Side-chain preferences at a nanobody interface with a Eubacteriales chaperone

An arginine projects from a helix of the target, a flagellar biosynthesis/type III secretory pathway chaperone from Eubacteriales, and lies against both CDR1 and CDR3 of the starting nanobody. The surrounding site is mostly helical and mixes charged with nonpolar side chains. All structures and binding outcomes described here are computational predictions, and none has been measured experimentally.

Target sequence: MNPELKLVIFEEKKLLQDLLELLEKQYEAVVNKELMTLEKLTETIENAGKNLAAIEIKRRSLVKEEKFSEIIASSEDDHVKEVYEEIKSLLHNLELQKNTNDTIIKQNLFFTNKMINVIKPSKSAGTYNSYGKTR

Starting nanobody: QVQLVESGGGLVQAGGSLRLSCAASGFLILPAYLAWFRRAPGKEREFVAYIYWADGSTEYTDSVKGRFTISRDHAKNTVSLQMNSLRPEDTAVYYCAKDPPLDPGDYDYWGQGTRVTVSA

Predicted complex (target, then binder):
Amino acid sequence: MNPELKLVIFEEKKLLQDLLELLEKQYEAVVNKELMTLEKLTETIENAGKNLAAIEIKRRSLVKEEKFSEIIASSEDDHVKEVYEEIKSLLHNLELQKNTNDTIIKQNLFFTNKMINVIKPSKSAGTYNSYGKTR
Amino acid sequence: QVQLVESGGGLVQAGGSLRLSCAASGFLILPAYLAWFRRAPGKEREFVAYIYWADGSTEYTDSVKGRFTISRDHAKNTVSLQMNSLRPEDTAVYYCAKDPPLDPGDYDYWGQGTRVTVSA
Repeated sequence: MNPELKLVIFEEKKLLQDLLELLEKQYEAVVNKELMTLEKLTETIENAGKNLAAIEIKRRSLVKEEKFSEIIASSEDDHVKEVYEEIKSLLHNLELQKNTNDTIIKQNLFFTNKMINVIKPSKSAGTYNSYGKTR
Repeated sequence: QVQLVESGGGLVQAGGSLRLSCAASGFLILPAYLAWFRRAPGKEREFVAYIYWADGSTEYTDSVKGRFTISRDHAKNTVSLQMNSLRPEDTAVYYCAKDPPLDPGDYDYWGQGTRVTVSA
């Protein structure tokens, strides 16, 4: 196996692990309504995605027209095969966590709008301020 | 759940323009490749264009270069396909698709498609 491809695979795993941790922190920040933390996490998650994109472009350039799964299957290095399986698991967990985060974010926004409408329904003459009401 | 929802298809005369849109949700969009494919009647699905969301890099099939433009909108999480100088051979159902990050070309999620008809 190309030694550069091995390094890229290990770095991709690390970036995926870091991104999953960021999404887990995002979940906590949404649940705890930590708006400053959410704002900082947005930028950090975007930067992590850019780093992952760069490593994926590099991996694709080293794999070219071959199938990555077949390159891994033909490798004699069991550690590379293990890391490949970990990458697949991480990608699955990232999708689950992202879907969960999107759902809870939507539920929080919907709940906030519902509470405002129940307490002060829109009148024909005007709209009440819909943000900033807690407890 | 990953969702890809296309819109903007219709009937247009040759030489005309259409803009397709794909609303994307339920996945990490930054490291995603998003693509347009099309299927003409009686033919296999063919690649049209992709965009890599993070850096905006694009690729087009040769038959649409200079006529079609793929773009992204960060605020709306949408990918668009601007189709200019349309020809009858562009008639197809157009699909939005997401590329899996490990084995490119094996797109794992597909929209329902939007029909484009170009009359002579």

Residues are numbered sequentially along each chain, without an antibody numbering scheme. Every change is made in the binder, and each variant is built from and compared with the best design so far.

1. Changing glycine 26 to arginine and leucine 102 to glutamate is predicted to destabilize the complex. In CDR3, Leu102 sits in a pocket formed by the target's Phe68, Tyr84, Ile87, Lys88 and Leu91, while Gly26 in CDR1 only grazes the surface. The variant cannot be placed reliably. A carboxylate in a largely nonpolar pocket is a plausible cost, although the arginine may contribute.

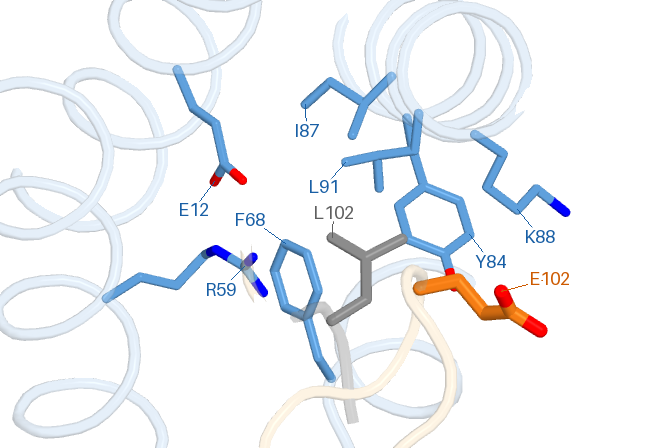
Leucine 102 to glutamate, with the old side chain in gray, the new in orange, and target residues including Phe68, Tyr84 and Leu91 in blue. Dashes in these pictures mark polar contacts in a single prediction; the text counts only contacts that most of the models share.

2. With proline 100 to glutamine and aspartate 103 to tyrosine, predicted binding is reduced. Binder Asp103 hydrogen-bonds to the backbone of target Phe68 and Ser69 and to the serine's side chain. A bulky phenol probably cannot reproduce what the compact carboxylate does there, but the variant has no dependable pose to confirm this.

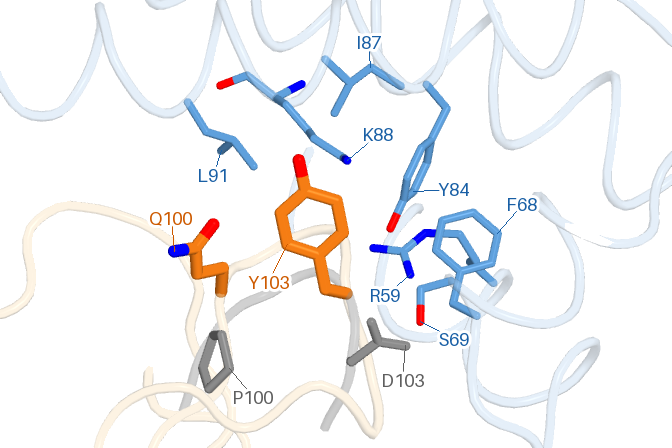
Proline 100 to glutamine and aspartate 103 to tyrosine, with target residues including Phe68 and Ser69.

3. Aspartate 99 to glycine, together with proline 100 to glutamine, leaves predicted binding about the same. Binder Asp99 has no consistent contact and Pro100 only brushes target Arg60, so there may be little to lose. The variant's placement is uncertain, and the starting design is retained.

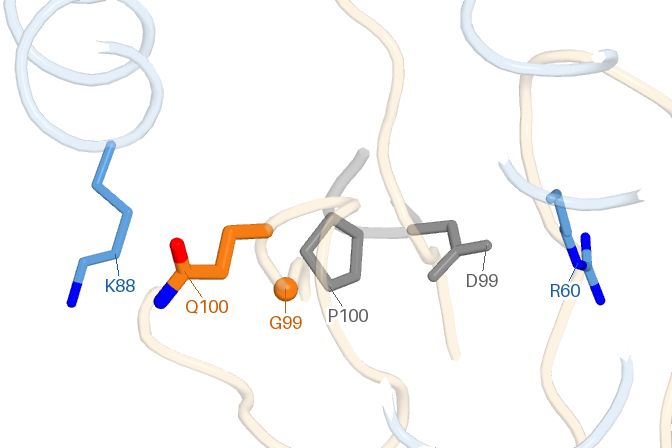
Aspartate 99 to glycine and proline 100 to glutamine, with target Arg60 and Lys88.

4. Proline 100 to aspartate, made alone, is predicted to stabilize the complex. The new aspartate finds no lasting partner, so its own contacts do not explain the gain. The binder shifts, bringing its Asp103 against target Lys67, while its Pro31 and Pro101 leave target Leu52 and Leu91. Asp100 is carried forward.

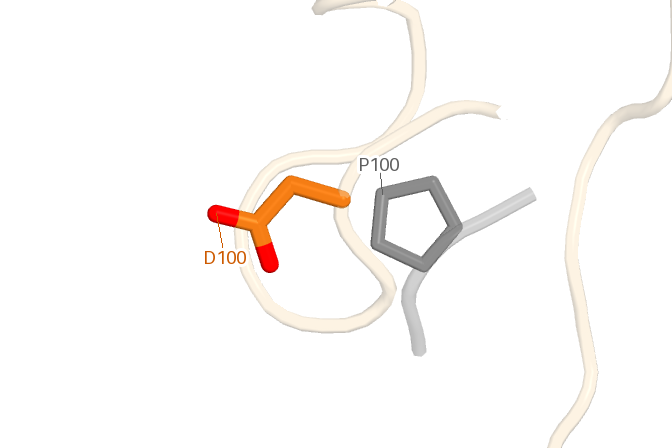
Proline 100 to aspartate, with no target residue near enough to be drawn.

5. The variant with aspartate 103 to serine and aspartate 106 to tyrosine is expected to be a much weaker binder. It gives up the carboxylate that hydrogen-bonds to target Phe68 and Ser69, and also the salt bridge from binder Asp106 to target Lys67. No trustworthy pose emerges, and this variant alone cannot divide the loss between the changes.

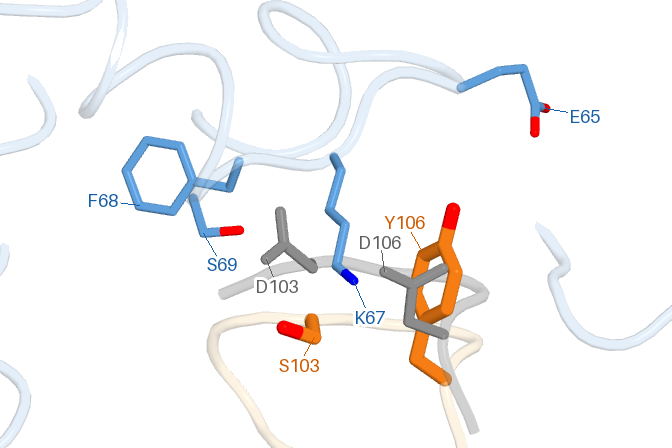
Aspartate 103 to serine and aspartate 106 to tyrosine, with target Glu65, Lys67, Phe68 and Ser69.

6. Proline 31 to leucine and tyrosine 33 to glutamine, both in CDR1, greatly improve predicted binding. Pro31 rests on target Ala53 and Glu56, whereas Leu31 lies against Leu52 and Glu56 and hydrogen-bonds through its backbone to target Arg60. Gln33 keeps the tyrosine's hydrogen bond to that arginine without the ring packing. In the shifted pose, binder Leu28 reaches target Leu94, and binder Leu30 meets target Gly49 and Ala53. Better nonpolar packing across the loop is a likely reason, and both changes are kept.

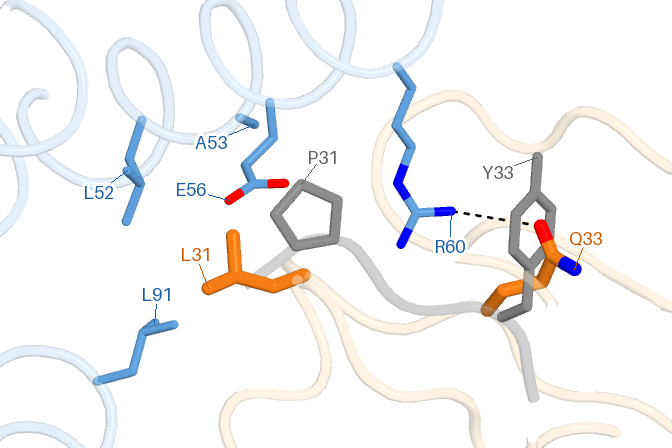
Proline 31 to leucine and tyrosine 33 to glutamine, with target residues including Leu52, Glu56 and Arg60.

7. Changing tyrosine 52 to arginine and aspartate 55 to isoleucine in CDR2 is expected to give a stronger binder. Like the tyrosine, Arg52 touches target Ile57, and it adds a salt bridge to target Glu56 despite the like charge of nearby Arg60. Ile55 lies against target Lys50, whose long aliphatic stem may suit it, whereas the aspartate made only glancing contact. The pose moves again: binder Leu30 and Leu31 give up target Ala53 and Glu56 for Leu19, and Leu30 also reaches target Ile45. This becomes the best design so far.

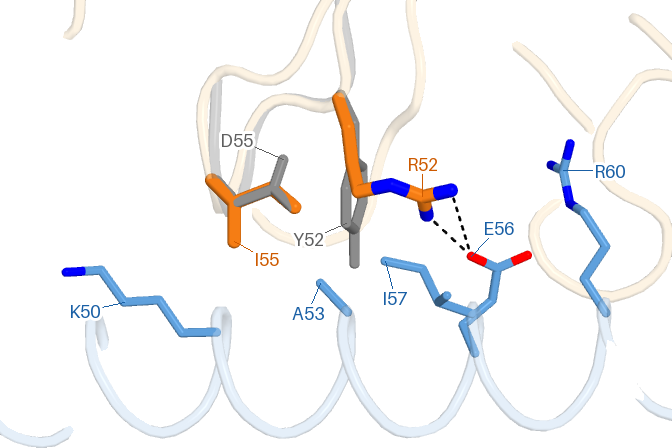
Tyrosine 52 to arginine and aspartate 55 to isoleucine, with the old binder laid onto the new pose beside target Lys50, Glu56, Ile57 and Arg60.

8. Leucine 30 to asparagine with glutamine 33 to glutamate is predicted to destabilize the complex severely. Asn30 loses the leucine's packing against target Leu19, Ile45 and Gly49, and binder Leu31 also leaves Leu19 as the pose shifts. Gln33, which by now hydrogen-bonds to target Glu56, gives way to a salt bridge with target Arg60. The new ion pair apparently does not make up for the lost nonpolar contact.

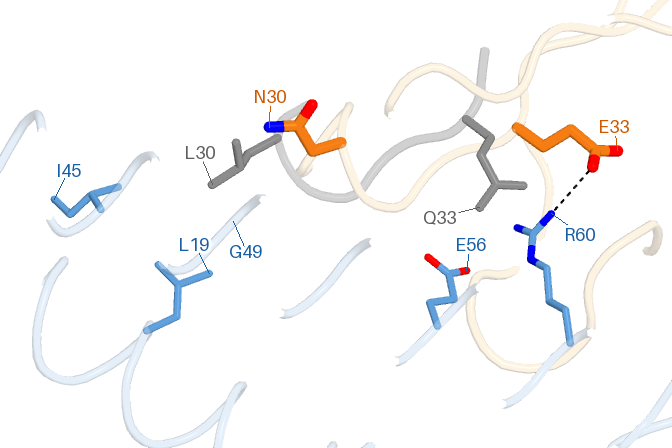
Leucine 30 to asparagine and glutamine 33 to glutamate, with target Leu19, Ile45, Gly49, Glu56 and Arg60.

9. After glutamine 33 to tyrosine and proline 104 to isoleucine, predicted binding is reduced. Tyr33 only skims the helix and lacks the glutamine's hydrogen bond to target Glu56. Ile104 keeps the proline's contact with target Arg60 and adds Glu56. Elsewhere, binder Leu28 gains a backbone hydrogen bond to target Glu95, but binder Leu30 loses target Ile45. The ring may fit poorly at position 33, though its effect is not isolated.

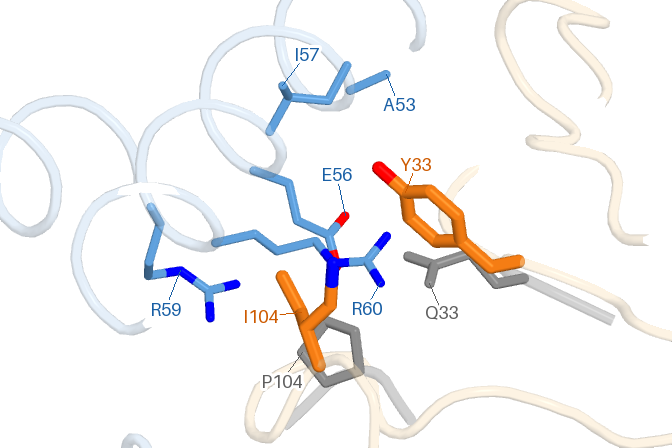
Glutamine 33 to tyrosine and proline 104 to isoleucine, with target residues including Glu56 and Arg60.

10. Arginine 52 to tyrosine and leucine 102 to phenylalanine leave predicted binding essentially unchanged. Phe102 occupies the same pocket as the leucine, while Tyr52 exchanges the salt bridge with target Glu56 for packing and a hydrogen bond with target Arg60. In the altered pose, binder Tyr50 and Asp99 also engage Arg60, but binder Asp103 loses its bond to the backbone of target Ser69. Gains and losses may cancel, and the variant is not adopted.

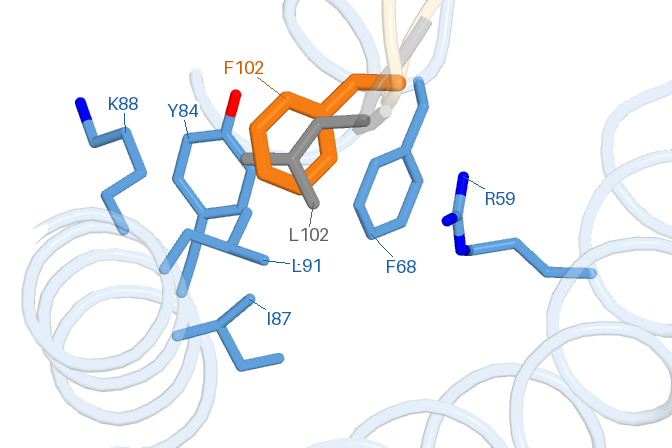
Leucine 102 to phenylalanine, with target Arg59, Phe68, Tyr84, Ile87, Lys88 and Leu91.

11. The single change of isoleucine 55 to methionine sharply reduces predicted binding. Met55 keeps the contact with target Lys50 and adds Ala53, but the binder moves. Its Leu30 and Leu31 lose target Ile45 and Leu19, and its Asp103 loses the backbone of target Ser69. The longer, unbranched side chain seems to gain local contact at the expense of the fit elsewhere.

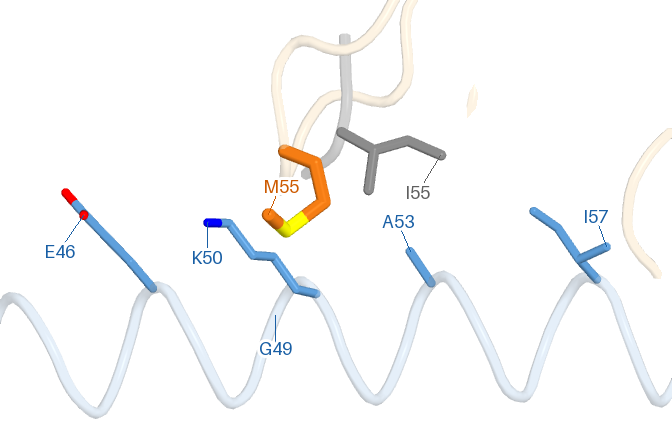
Isoleucine 55 to methionine, with target residues including Lys50 and Ala53.

12. Aspartate 106 to tyrosine, on its own, makes no appreciable difference to predicted binding. The ring rests against target Lys67 in place of the salt bridge, which therefore appears replaceable. This points to position 103 as the likelier source of the loss in variant 5, although the background has since changed. Asp106 stays.

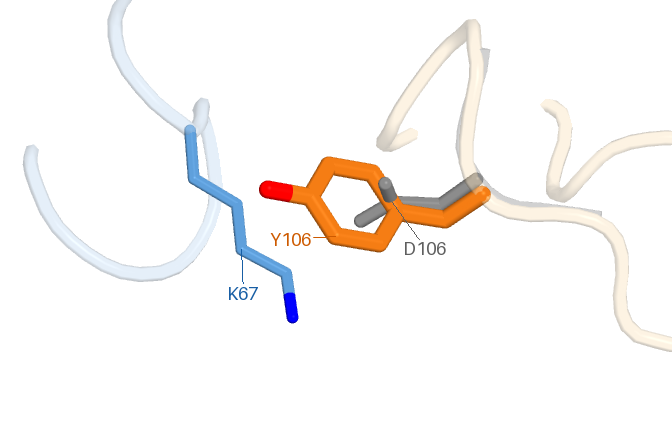
Aspartate 106 to tyrosine, beside target Lys67.

13. Leucine 31 to tryptophan with leucine 102 to tyrosine is expected to make a far weaker binder. Trp31 spreads over target Glu12, Leu16, Leu52, Glu56 and Leu91 and forms new hydrogen bonds, yet the pose shifts and binder Leu30 leaves target Leu19 and Gly49. Tyr102 loses the leucine's packing with target Lys88 and Leu91 and its backbone hydrogen bond to target Arg59. Excess bulk at 31, a hydroxyl in the nonpolar pocket, or both could be responsible.

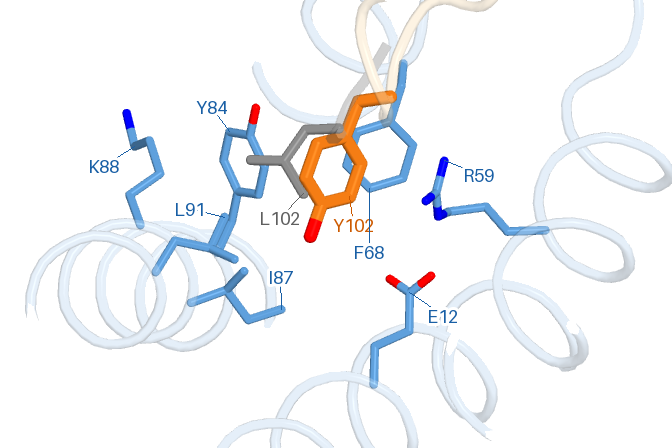
Leucine 102 to tyrosine, with target residues including Arg59, Phe68, Tyr84 and Ile87.

14. Leucine 102 to phenylalanine and proline 104 to histidine are together predicted to stabilize the complex. Phe102 keeps the leucine's pocket contacts, though not the backbone hydrogen bond to target Arg59. His104 lies against target Arg60 as the proline did and also hydrogen-bonds to it, as does binder Tyr50. These polar contacts and a fuller pocket are both plausible contributors, and both changes are carried forward.

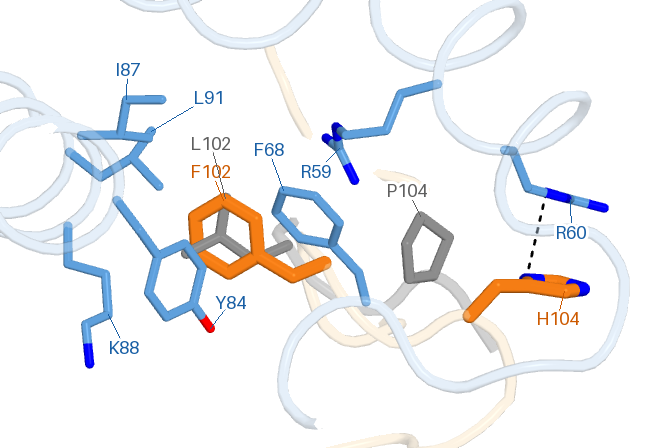
Leucine 102 to phenylalanine and proline 104 to histidine, with target residues including Arg60, Phe68 and Tyr84.

15. With arginine 52 to histidine and proline 101 to aspartate, the nanobody is expected to bind more weakly. His52 touches target Ala53 and hydrogen-bonds to Glu56, but lacks the arginine's salt bridge and its contact with target Ile57. Asp101 loses the proline's backbone hydrogen bond to target Arg59 and its packing against target Leu91. Binder Leu30 and Leu31 also lose nonpolar contacts, and either change could underlie the decline.

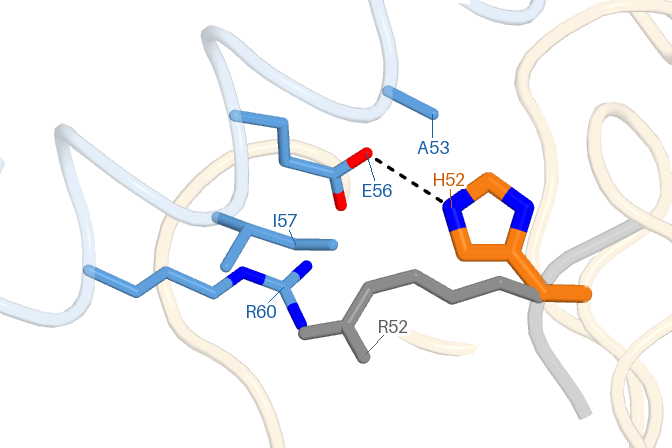
Arginine 52 to histidine, with target Ala53, Glu56, Ile57 and Arg60.

16. Leucine 31 to isoleucine leaves predicted binding much as it was. Ile31 holds target Leu52 but no longer reaches Leu19, while binder Ile55 picks up target Ala53. The position appears to tolerate another aliphatic side chain of the same size. The leucine is retained.

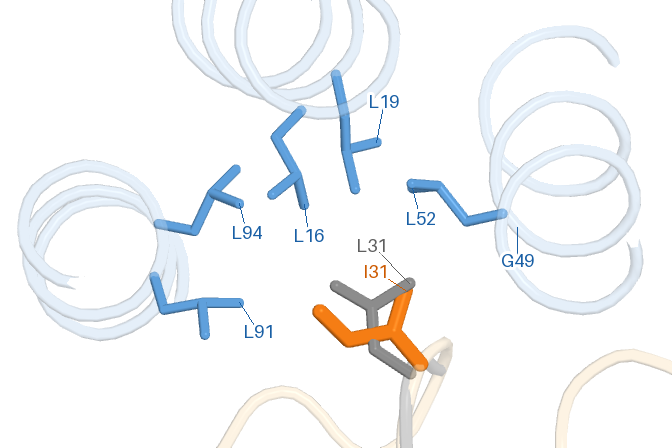
Leucine 31 to isoleucine, with target residues including Leu16, Leu19 and Leu52.

17. Changing leucine 28 to asparagine and aspartate 106 to glutamate is predicted to destabilize the complex. Asn28 still touches target Lys98, and Glu106 keeps the salt bridge to target Lys67 while also packing against it. The contacts therefore do not explain the loss, and neither change is kept.

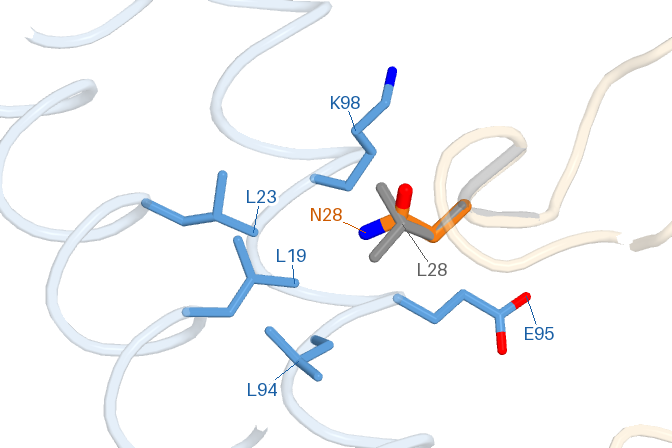
Leucine 28 to asparagine, with target residues including Leu94, Glu95 and Lys98.

The best design overall is variant 14, which has a confidently modelled interface and is expected to be a far stronger binder than the starting nanobody. It differs from the start by Leu31, Gln33, Arg52, Ile55, Asp100, Phe102 and His104.

Final sequence: QVQLVESGGGLVQAGGSLRLSCAASGFLILLAQLAWFRRAPGKEREFVAYIRWAIGSTEYTDSVKGRFTISRDHAKNTVSLQMNSLRPEDTAVYYCAKDDPFDHGDYDYWGQGTRVTVSA

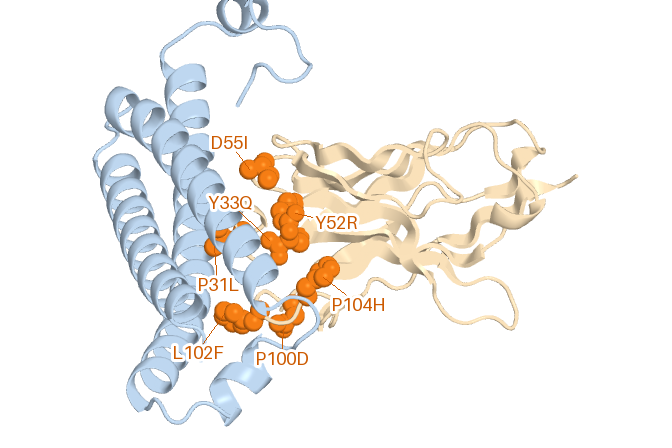
The whole final complex, with the target in pale blue, the binder in pale orange, and side chains that differ from the start as orange spheres.

Against this target, the predictions favor nonpolar anchors in CDR1 and CDR3, supported by specific polar contacts. Binder position 102 suits leucine or phenylalanine in the pocket around target Phe68, Tyr84 and Leu91. Leucine at 30 and leucine or isoleucine at 31 cover the patch around target Leu19, Ile45 and Leu52. At 55, against target Lys50, isoleucine is strongly preferred to methionine.

Among the polar contacts, the predictions favor aspartate at 103 for target Phe68 and Ser69, and histidine at 104 for target Arg60. Arginine at 52 pairs with target Glu56, although tyrosine is tolerated alongside binder Phe102. The best design also holds leucine at 28, glutamine at 33 and proline at 101, but all these preferences rest on paired changes. Aspartate at 100 helps without a steady contact, and 106 accepts aspartate or tyrosine beside target Lys67.

With the same caution about paired changes, the predictions disfavor a charge or hydroxyl at 102, a polar residue at 30, a large ring at 31, and loss of the carboxylate at 103. They also disfavor side chains that gain local contacts while drawing the CDR1 leucines off their nonpolar patch.